# A nanobody against a bacterial cytidine deaminase

A tryptophan, carried on a helix of a bacterial cytidine deaminase, marked the site addressed by this nanobody. Neighbouring strands and loops made up the rest of the surface. All structures and outcomes described here were computed, not measured.

Target sequence: MNNAFVDIQKSWDLACSARKNSYSPYSRFAVGAALTLRTGGTVTGCNVENASYGGTVCAERTAVFAAVAQGYRDFEHLVVVTETTPASPPCAFCLGVLAEFCPPDFPIYLANLKGIEKSFTLGELLPHPFQLAKNSTLL

Starting nanobody: QVQLQESGGGLVQAGGSLRLSCAASGSLKNVRFMTWYRQAPGKQREWVATMDNKGETKYASSVEGRFTLSRDNAKNTVYLQMNSLKPEDTAVYYCNLFKRHDAYWGQGTQVTVSS

The two are predicted to dock like this:
């Protein structure tokens, strides 16, 4: 059995657990995410809402930010757990952040509490991501 | 588009065996993985076992050594052989097939293990 396949099922379990820690008093829409590292292991996230809404951070981004803060930049797949049927895809901000670290063939699994319901690649969800020109400087 | 029907659930005493079946309305050839989940009353659904498209199987630690996945491609059916059943295995068991971008689910079959 492919180790990545077993990791997807474990990621679903971890994303479900992380979802329980959601801070979502305004929307009541709890989301969990599990981001699997190329080196093995998993970093989780959950949504953390803000009263003005603009400071809200989605589960996918909390997972990416936590992973990068721990020194990881290479990822194998993402599982996102919502309670909706059908399962919800990442928002545009989350897709844009994933595109900073992940290639177009990066697998994203959309799940709910019943299990994994859909899969896409990052490129299928965000085919033309914003990129700075080669000669651009950020400073 | 793919329909699944589970069968083979029922009441069994602890230590007994059951064989669950999951019949698909179409070919298993293009299925990426075939999975059983279970859900006990008041608990979250949990992963039980998965078979990939090459026939390789993996199991949750709680059932490894007791449960066995198999398939019959001619009948488009996946089986879960459950041996040495415990009261903790009491749950509704759901079959799942993952094909292309989508998962397909059965309605579930009840397994009840009495002490």
């Amino acid at each position: 059995m492919n180790n990545a396949f077993v990791d997807i099922q474990k990621s679903w379990d971890l994303a479900c657990s992380a979802r329980k820690n959601s801070y979502s008093p305004y929307s009541r829409f709890a989301v969990g995410a599990a981001l699997t590292l190329r080196t093995g292991g998993t970093v989780t996230g959950c949504n953390v809402e803000n009263a003005s809404y603009g400071g809200t951070v989605c589960a996918e981004r909390t997972a990416v930010f936590a992973a990068v803060a721990q020194g990881y930049r290479d990822f194998e797949h993402l599982v996102v757990v919502t309670e909706t049927t059908p399962a919800s895809p990442p928002c545009a901000f989350c897709l844009g952040v994933l595109a900073e670290f992940c290639p177009p063939d990066f697998p994203i699994y959309l799940a709910n509490l019943k299990g994994i319901e859909k899969s896409f690649t990052l490129g299928e969800l965000l085919p033309h991501p914003f990129q700075l020109a080669k000669n651009s400087t950020l400073l | 588009q793919v329909q699944l029907q589970e069968s083979g659930g029922g009441l069994v005493q602890a230590g007994g065996s059951l064989r669950l079946s999951c019949a698909a309305s179409g070919s298993l050839k293009n299925v990426r993985f075939m999975t059983w989940y279970r859900q006990a009353p008041g608990k979250q659904r949990e992963w039980v076992a998965t078979m990939d498209n090459k026939g390789e199987t993996k199991y949750a630690s709680s059932v490894e050594g007791r449960f066995t996945l198999s398939r019959d491609n001619a009948k488009n059916t996946v089986y879960l052989q459950m041996n040495s059943l415990k009261p903790e295995d009491t749950a509704v068991y759901y079959c799942n097939l993952f094909k292309r971008h989508d998962a397909y689910w059965g309605q579930g079959t009840q397994v009840t293990v009495s002490s």

Residues are numbered sequentially along each chain, not by an antibody scheme. Initially, the binder's framework met the target's Q9, W12 and K20, its CDR1 and CDR2 reached F5, and its CDR3 followed the strand from I116 to F120. Each mutant was compared with the parent sequence, meaning the best design up to that point.

## 1. F98I

Carrying F98I, the complex appeared more stable than the parent's in the prediction. The CDR3 phenylalanine had spanned the target's I116 through S119, whereas isoleucine met only I116. Elsewhere, the binder's T35 gained a hydrogen bond to Q9 and its F33 reached I8 and Y109, although R45 left the target's W12 and E56 left M1. The smaller side chain may have let the binder settle differently. F98I was kept.

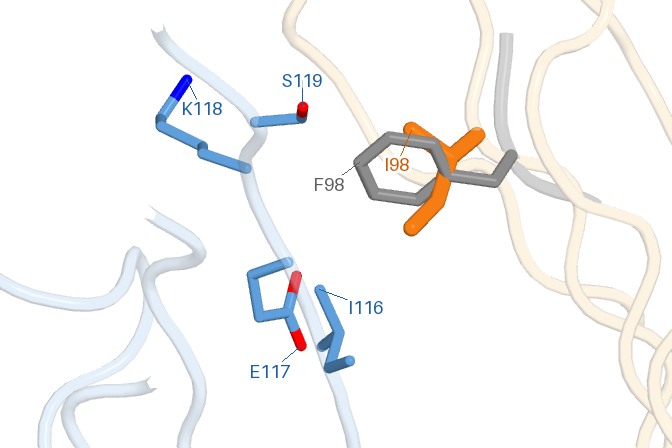
F98I beside the target's I116 to S119, with the old side chain gray, the new one orange and target residues blue. Throughout, dashed lines are the polar contacts of just the one model drawn; the description keeps to bonds found in a majority of the models.

## 2. R32I

Against the parent sequence, R32I likely lost heavily on binding. The CDR1 arginine had hydrogen-bonded to the target's S119, which an isoleucine side chain cannot do, and I32 found no lasting contact. The binder's T35 and W47 also lost their hydrogen bonds to Q9 and D13, so the cost may have arisen away from position 32. The mutant was discarded.

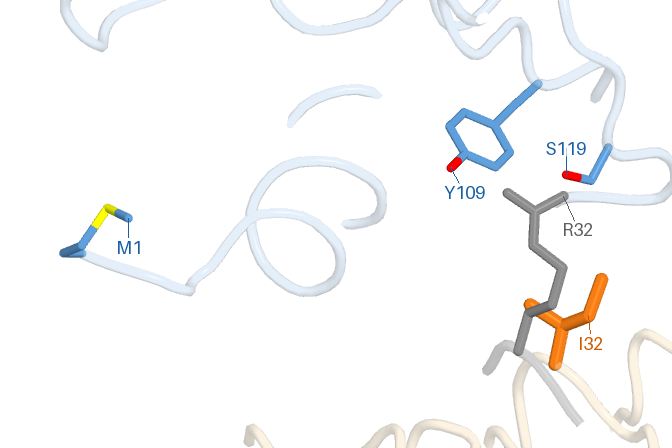
R32I with the target's M1, Y109 and S119.

## 3. T35N/I98R

With T35N/I98R, the binder was predicted to bind far less readily. In the parent, T35 of CDR1 had hydrogen-bonded to the target's Q9, and I98 had rested against I116. The mutant could not be placed reliably on the target. A disturbed hydrogen bond or a charge at a hydrophobic contact could each have been responsible, and neither replacement was kept.

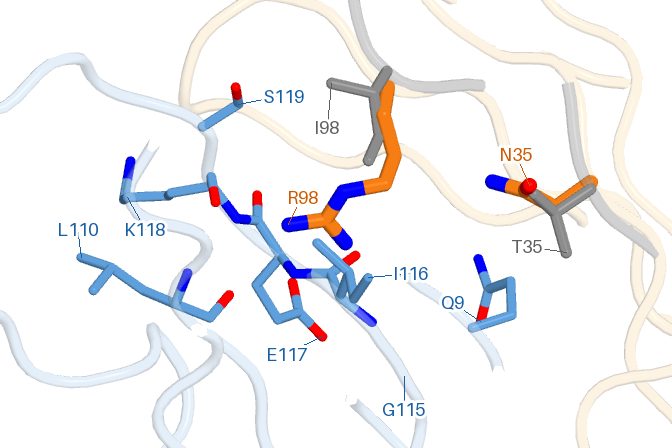
T35N/I98R laid onto the parent's pose, near the target's Q9 and G115 to S119.

## 4. N53Q/K58N

The complex bearing N53Q/K58N, both in CDR2, was likely looser than the parent's. Position 53 made no lasting contact before or after. The binder's K58 had lain against the target's F5 and D7, while N58 touched V6 and hydrogen-bonded to N3. The binder's E56 also bonded to N3, but T50 left Q9. The new bonds apparently did not repay the losses, although the replacements could not be judged separately. Both were dropped.

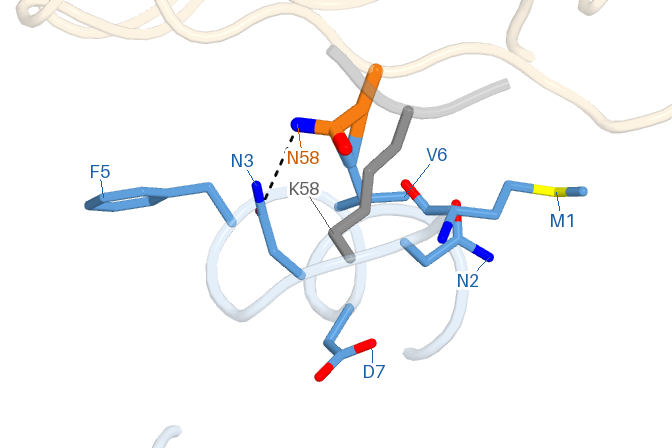
K58N beside the target's N3, F5, V6 and D7.

## 5. T50K/A103M

Under T50K/A103M, predicted affinity fell sharply. T50 of CDR2 had touched the target's F5 and Q9, and A103 of CDR3 had formed a backbone hydrogen bond with E117. No dependable model of the complex emerged. Either long side chain may have crowded a close contact, and the pair was rejected.

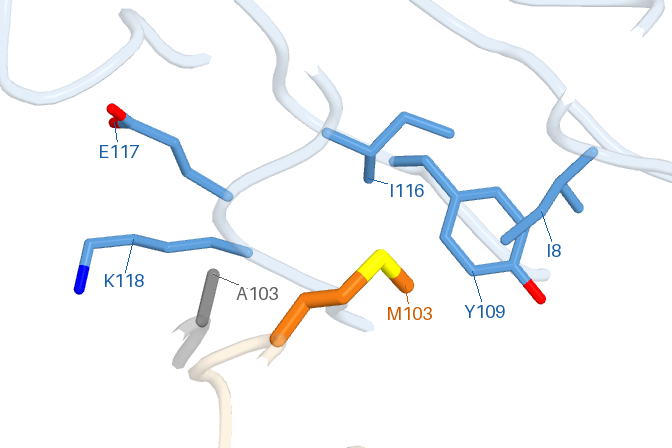
A103M near the target's Y109, I116, E117 and K118.

## 6. I98E

Carrying I98E, the modelled complex appeared far less stable, and its arrangement was uncertain. The binder's isoleucine had offered a hydrocarbon surface to the target's I116. A carboxylate is costly to strip of water, which probably made glutamate a poor substitute. The parent sequence was retained.

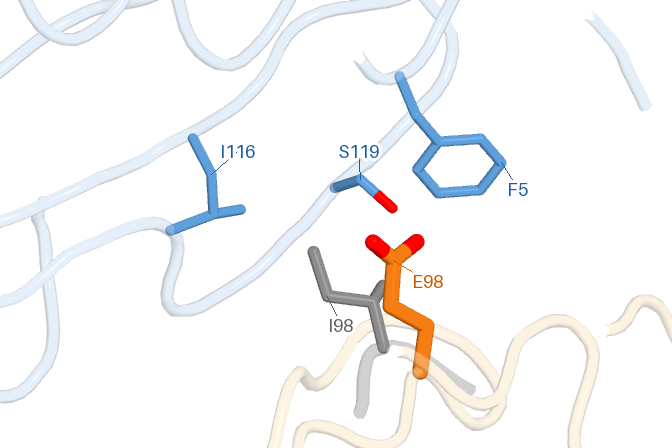
I98E with the target's F5, I116 and S119.

## 7. D52N

Against the parent sequence, D52N likely won on binding. This CDR2 replacement removed a charge while preserving shape, and both residues touched the target's F5. The binder's W47 gained a hydrogen bond to the Q9 backbone, while F33 left F5. A neutral amide plausibly suited the aromatic neighbour better than a carboxylate had. D52N joined the parent sequence.

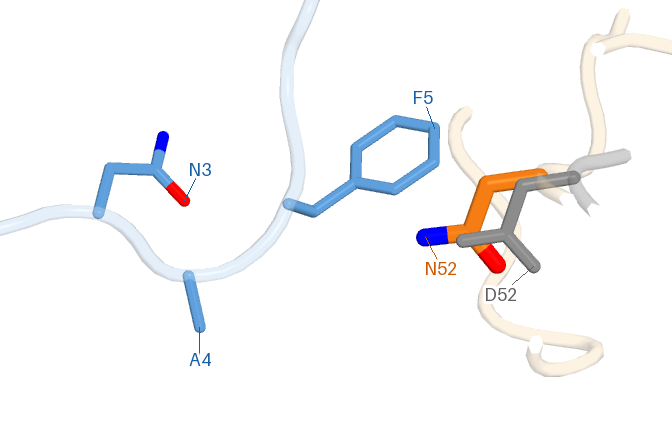
D52N beside the target's N3, A4 and F5.

## 8. T35Y

With T35Y, the binder was expected to bind much less readily. Its threonine had both nestled against and hydrogen-bonded to the target's Q9, and the mutant yielded no trustworthy placement. Tyrosine also has a hydroxyl, but holds it much farther from the backbone on a ring that probably did not fit. T35 stayed.

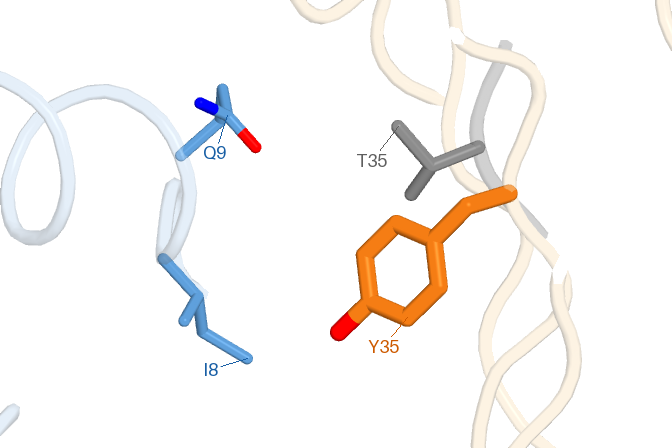
T35Y with the target's I8 and Q9.

## 9. N96Y

The complex bearing N96Y was likely far looser than the parent's. This CDR3 asparagine had only grazed the target's I116, yet the mutant could not be positioned with confidence. The old contact explained little, though there may have been no room for a ring. N96 stayed.

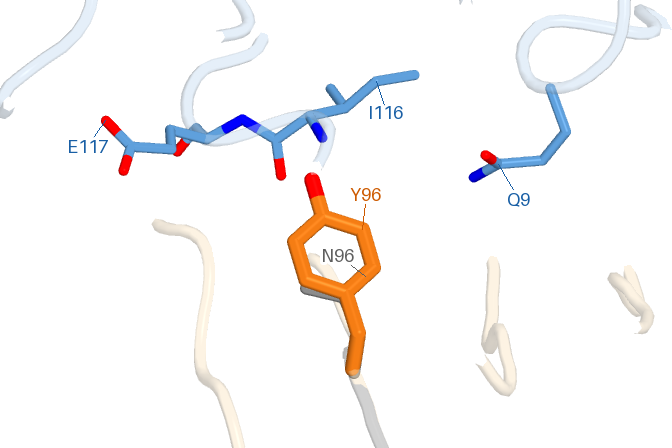
N96Y laid onto the parent's pose, near the target's Q9, I116 and E117.

## 10. I98L/D102N

Under I98L/D102N, both in CDR3, predicted affinity moved upward. Leucine traded the contact with the target's I116 for Y109, K118 and S119, while the salt bridge from position 102 to K118 became a hydrogen bond. The binder's Q44 and N96 also gained hydrogen bonds, to K20 and the I116 backbone respectively. Broader packing may have helped, but neither replacement was tested alone. Both were carried forward.

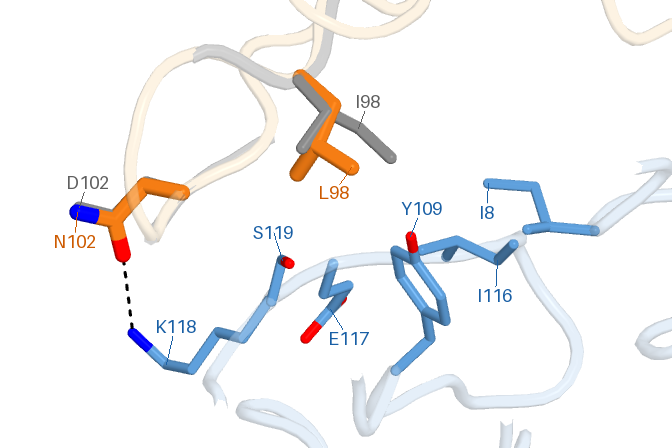
I98L/D102N beside the target's Y109 and I116 to S119.

## 11. R100K

Carrying R100K, the modelled complex appeared about as stable as the parent's. Both CDR3 side chains were positively charged and merely brushed the target's S119, so the exchange probably altered little at the interface. R100 was retained.

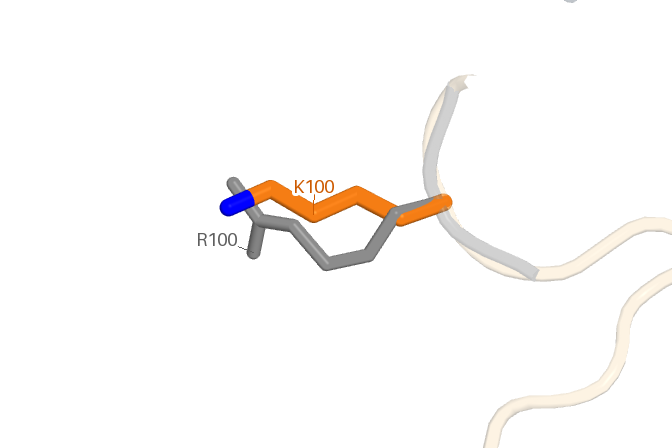
R100K, with no target residue close enough to be drawn.

## 12. R32T

Against the parent sequence, R32T likely tied on binding and was not adopted. The binder's arginine had hydrogen-bonded to the target's Y109 and S119, and threonine replaced neither bond. They therefore seemed dispensable here, so their absence alone was a poor explanation for R32I. That mutant had introduced a hydrophobic residue, and had done so in an earlier parent.

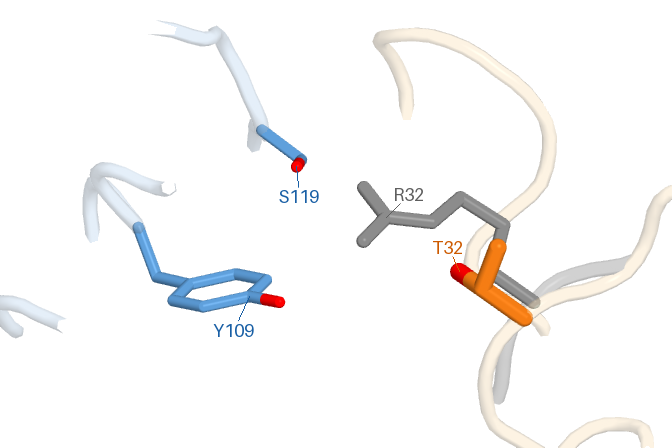
R32T with the target's Y109 and S119.

## 13. K58W

With K58W, the binder was predicted to bind far less readily. Its lysine had touched the target's F5, while tryptophan also reached N3 and V6 and hydrogen-bonded to the N2 backbone. However, the binder's F33 lost I8 and its T35 lost Q9 entirely. The bulky ring may have gained peripheral contacts by shifting the binder off more valuable ones. K58 stayed.

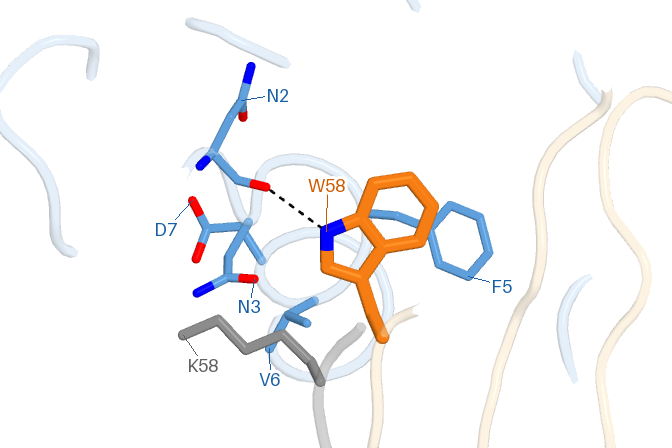
K58W beside the target's N2, N3, F5, V6 and D7.

## 14. N102Y

The complex bearing N102Y was likely no tighter or looser than the parent's. The binder's asparagine had hydrogen-bonded to the target's K118, and tyrosine leaned against that residue instead. Lysine offers both a charged tip and a hydrocarbon stem, which may explain the even trade. N102 was retained.

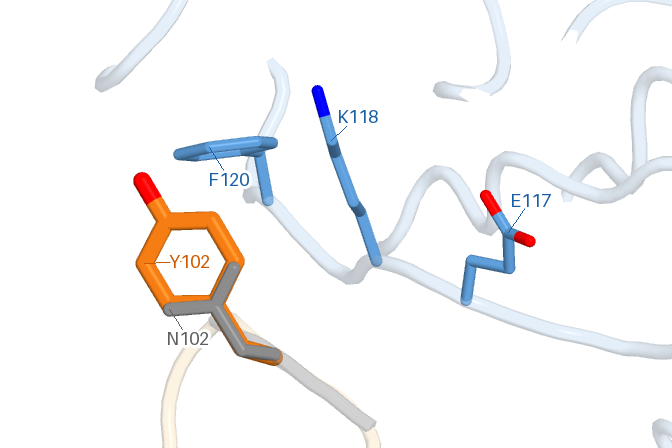
N102Y with the target's E117, K118 and F120.

## 15. F33L/L98T

Under F33L/L98T, predicted affinity dropped steeply, and no credible arrangement of the complex was found. The binder's F33 had covered the target's I8 and Y109, while L98 had met Y109, K118 and S119. Shrinking both may have left too little hydrophobic surface around Y109, though either could have sufficed. Neither was kept.

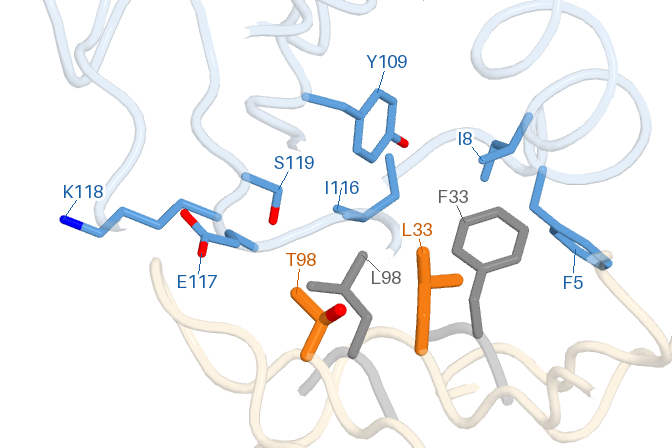
F33L/L98T near the target's I8, Y109, K118 and S119.

## 16. N52I

Carrying N52I, the modelled complex appeared much less stable. Although hydrophobic, isoleucine did not keep the asparagine's contact with the target's F5. The binder's T35 lost Q9, and its W47 gave up the hydrogen bond to D13 while gaining contact with D7. Branching near the backbone may have disturbed CDR2. N52 stayed.

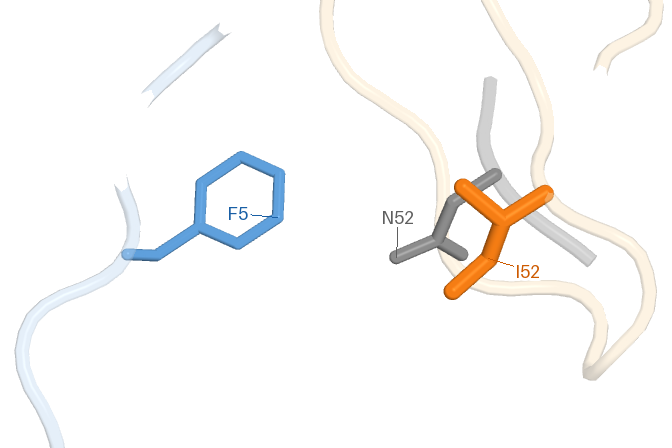
N52I beside the target's F5.

## The final design and what the target wanted

The best design came from mutant 10 and differed from the start by D52N/F98L/D102N. It was predicted to bind far better than the starting nanobody, with a confidently modelled interface.

Final nanobody: QVQLQESGGGLVQAGGSLRLSCAASGSLKNVRFMTWYRQAPGKQREWVATMNNKGETKYASSVEGRFTLSRDNAKNTVYLQMNSLKPEDTAVYYCNLLKRHNAYWGQGTQVTVSS

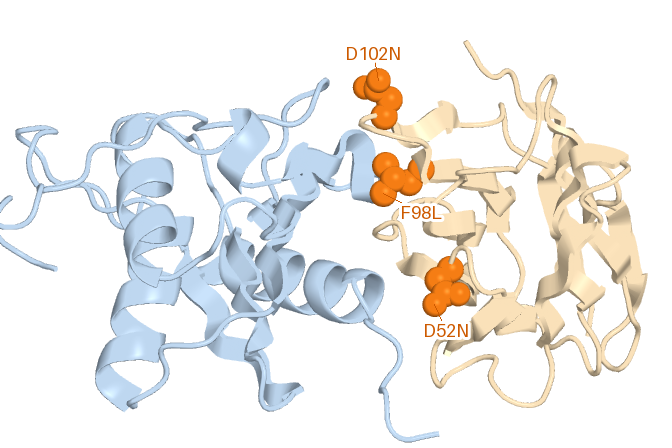
The final complex, with the target pale blue, the binder pale orange and the side chains that differ from the start as orange spheres.

The predictions favored a binder that held both the target's helix and its strand. On the helix, the binder's T35, Y37, W47 and T50 surrounded Q9, with Y37 and W47 also meeting W12. Position 35 appeared to need a small hydrogen-bonding side chain, as every mutant seen to lose its bond to Q9 fared far worse. Along the strand, the binder's N96, A103 and H101 bonded to the backbone of I116, E117 and S119, while its R45 and W105 met K114 in the adjoining loop.

The models also favored an aliphatic residue at binder position 98, with F33 alongside it at the target's Y109, and neutral asparagine at 52 beside F5. Positions 100 and 102 tolerated lysine and tyrosine respectively, and 32 accepted threonine. The predictions argued against charge at 98, aromatic bulk at 35, 58 or 96, isoleucine at 32 or 52, and new contacts near the target's N terminus made at the expense of Q9.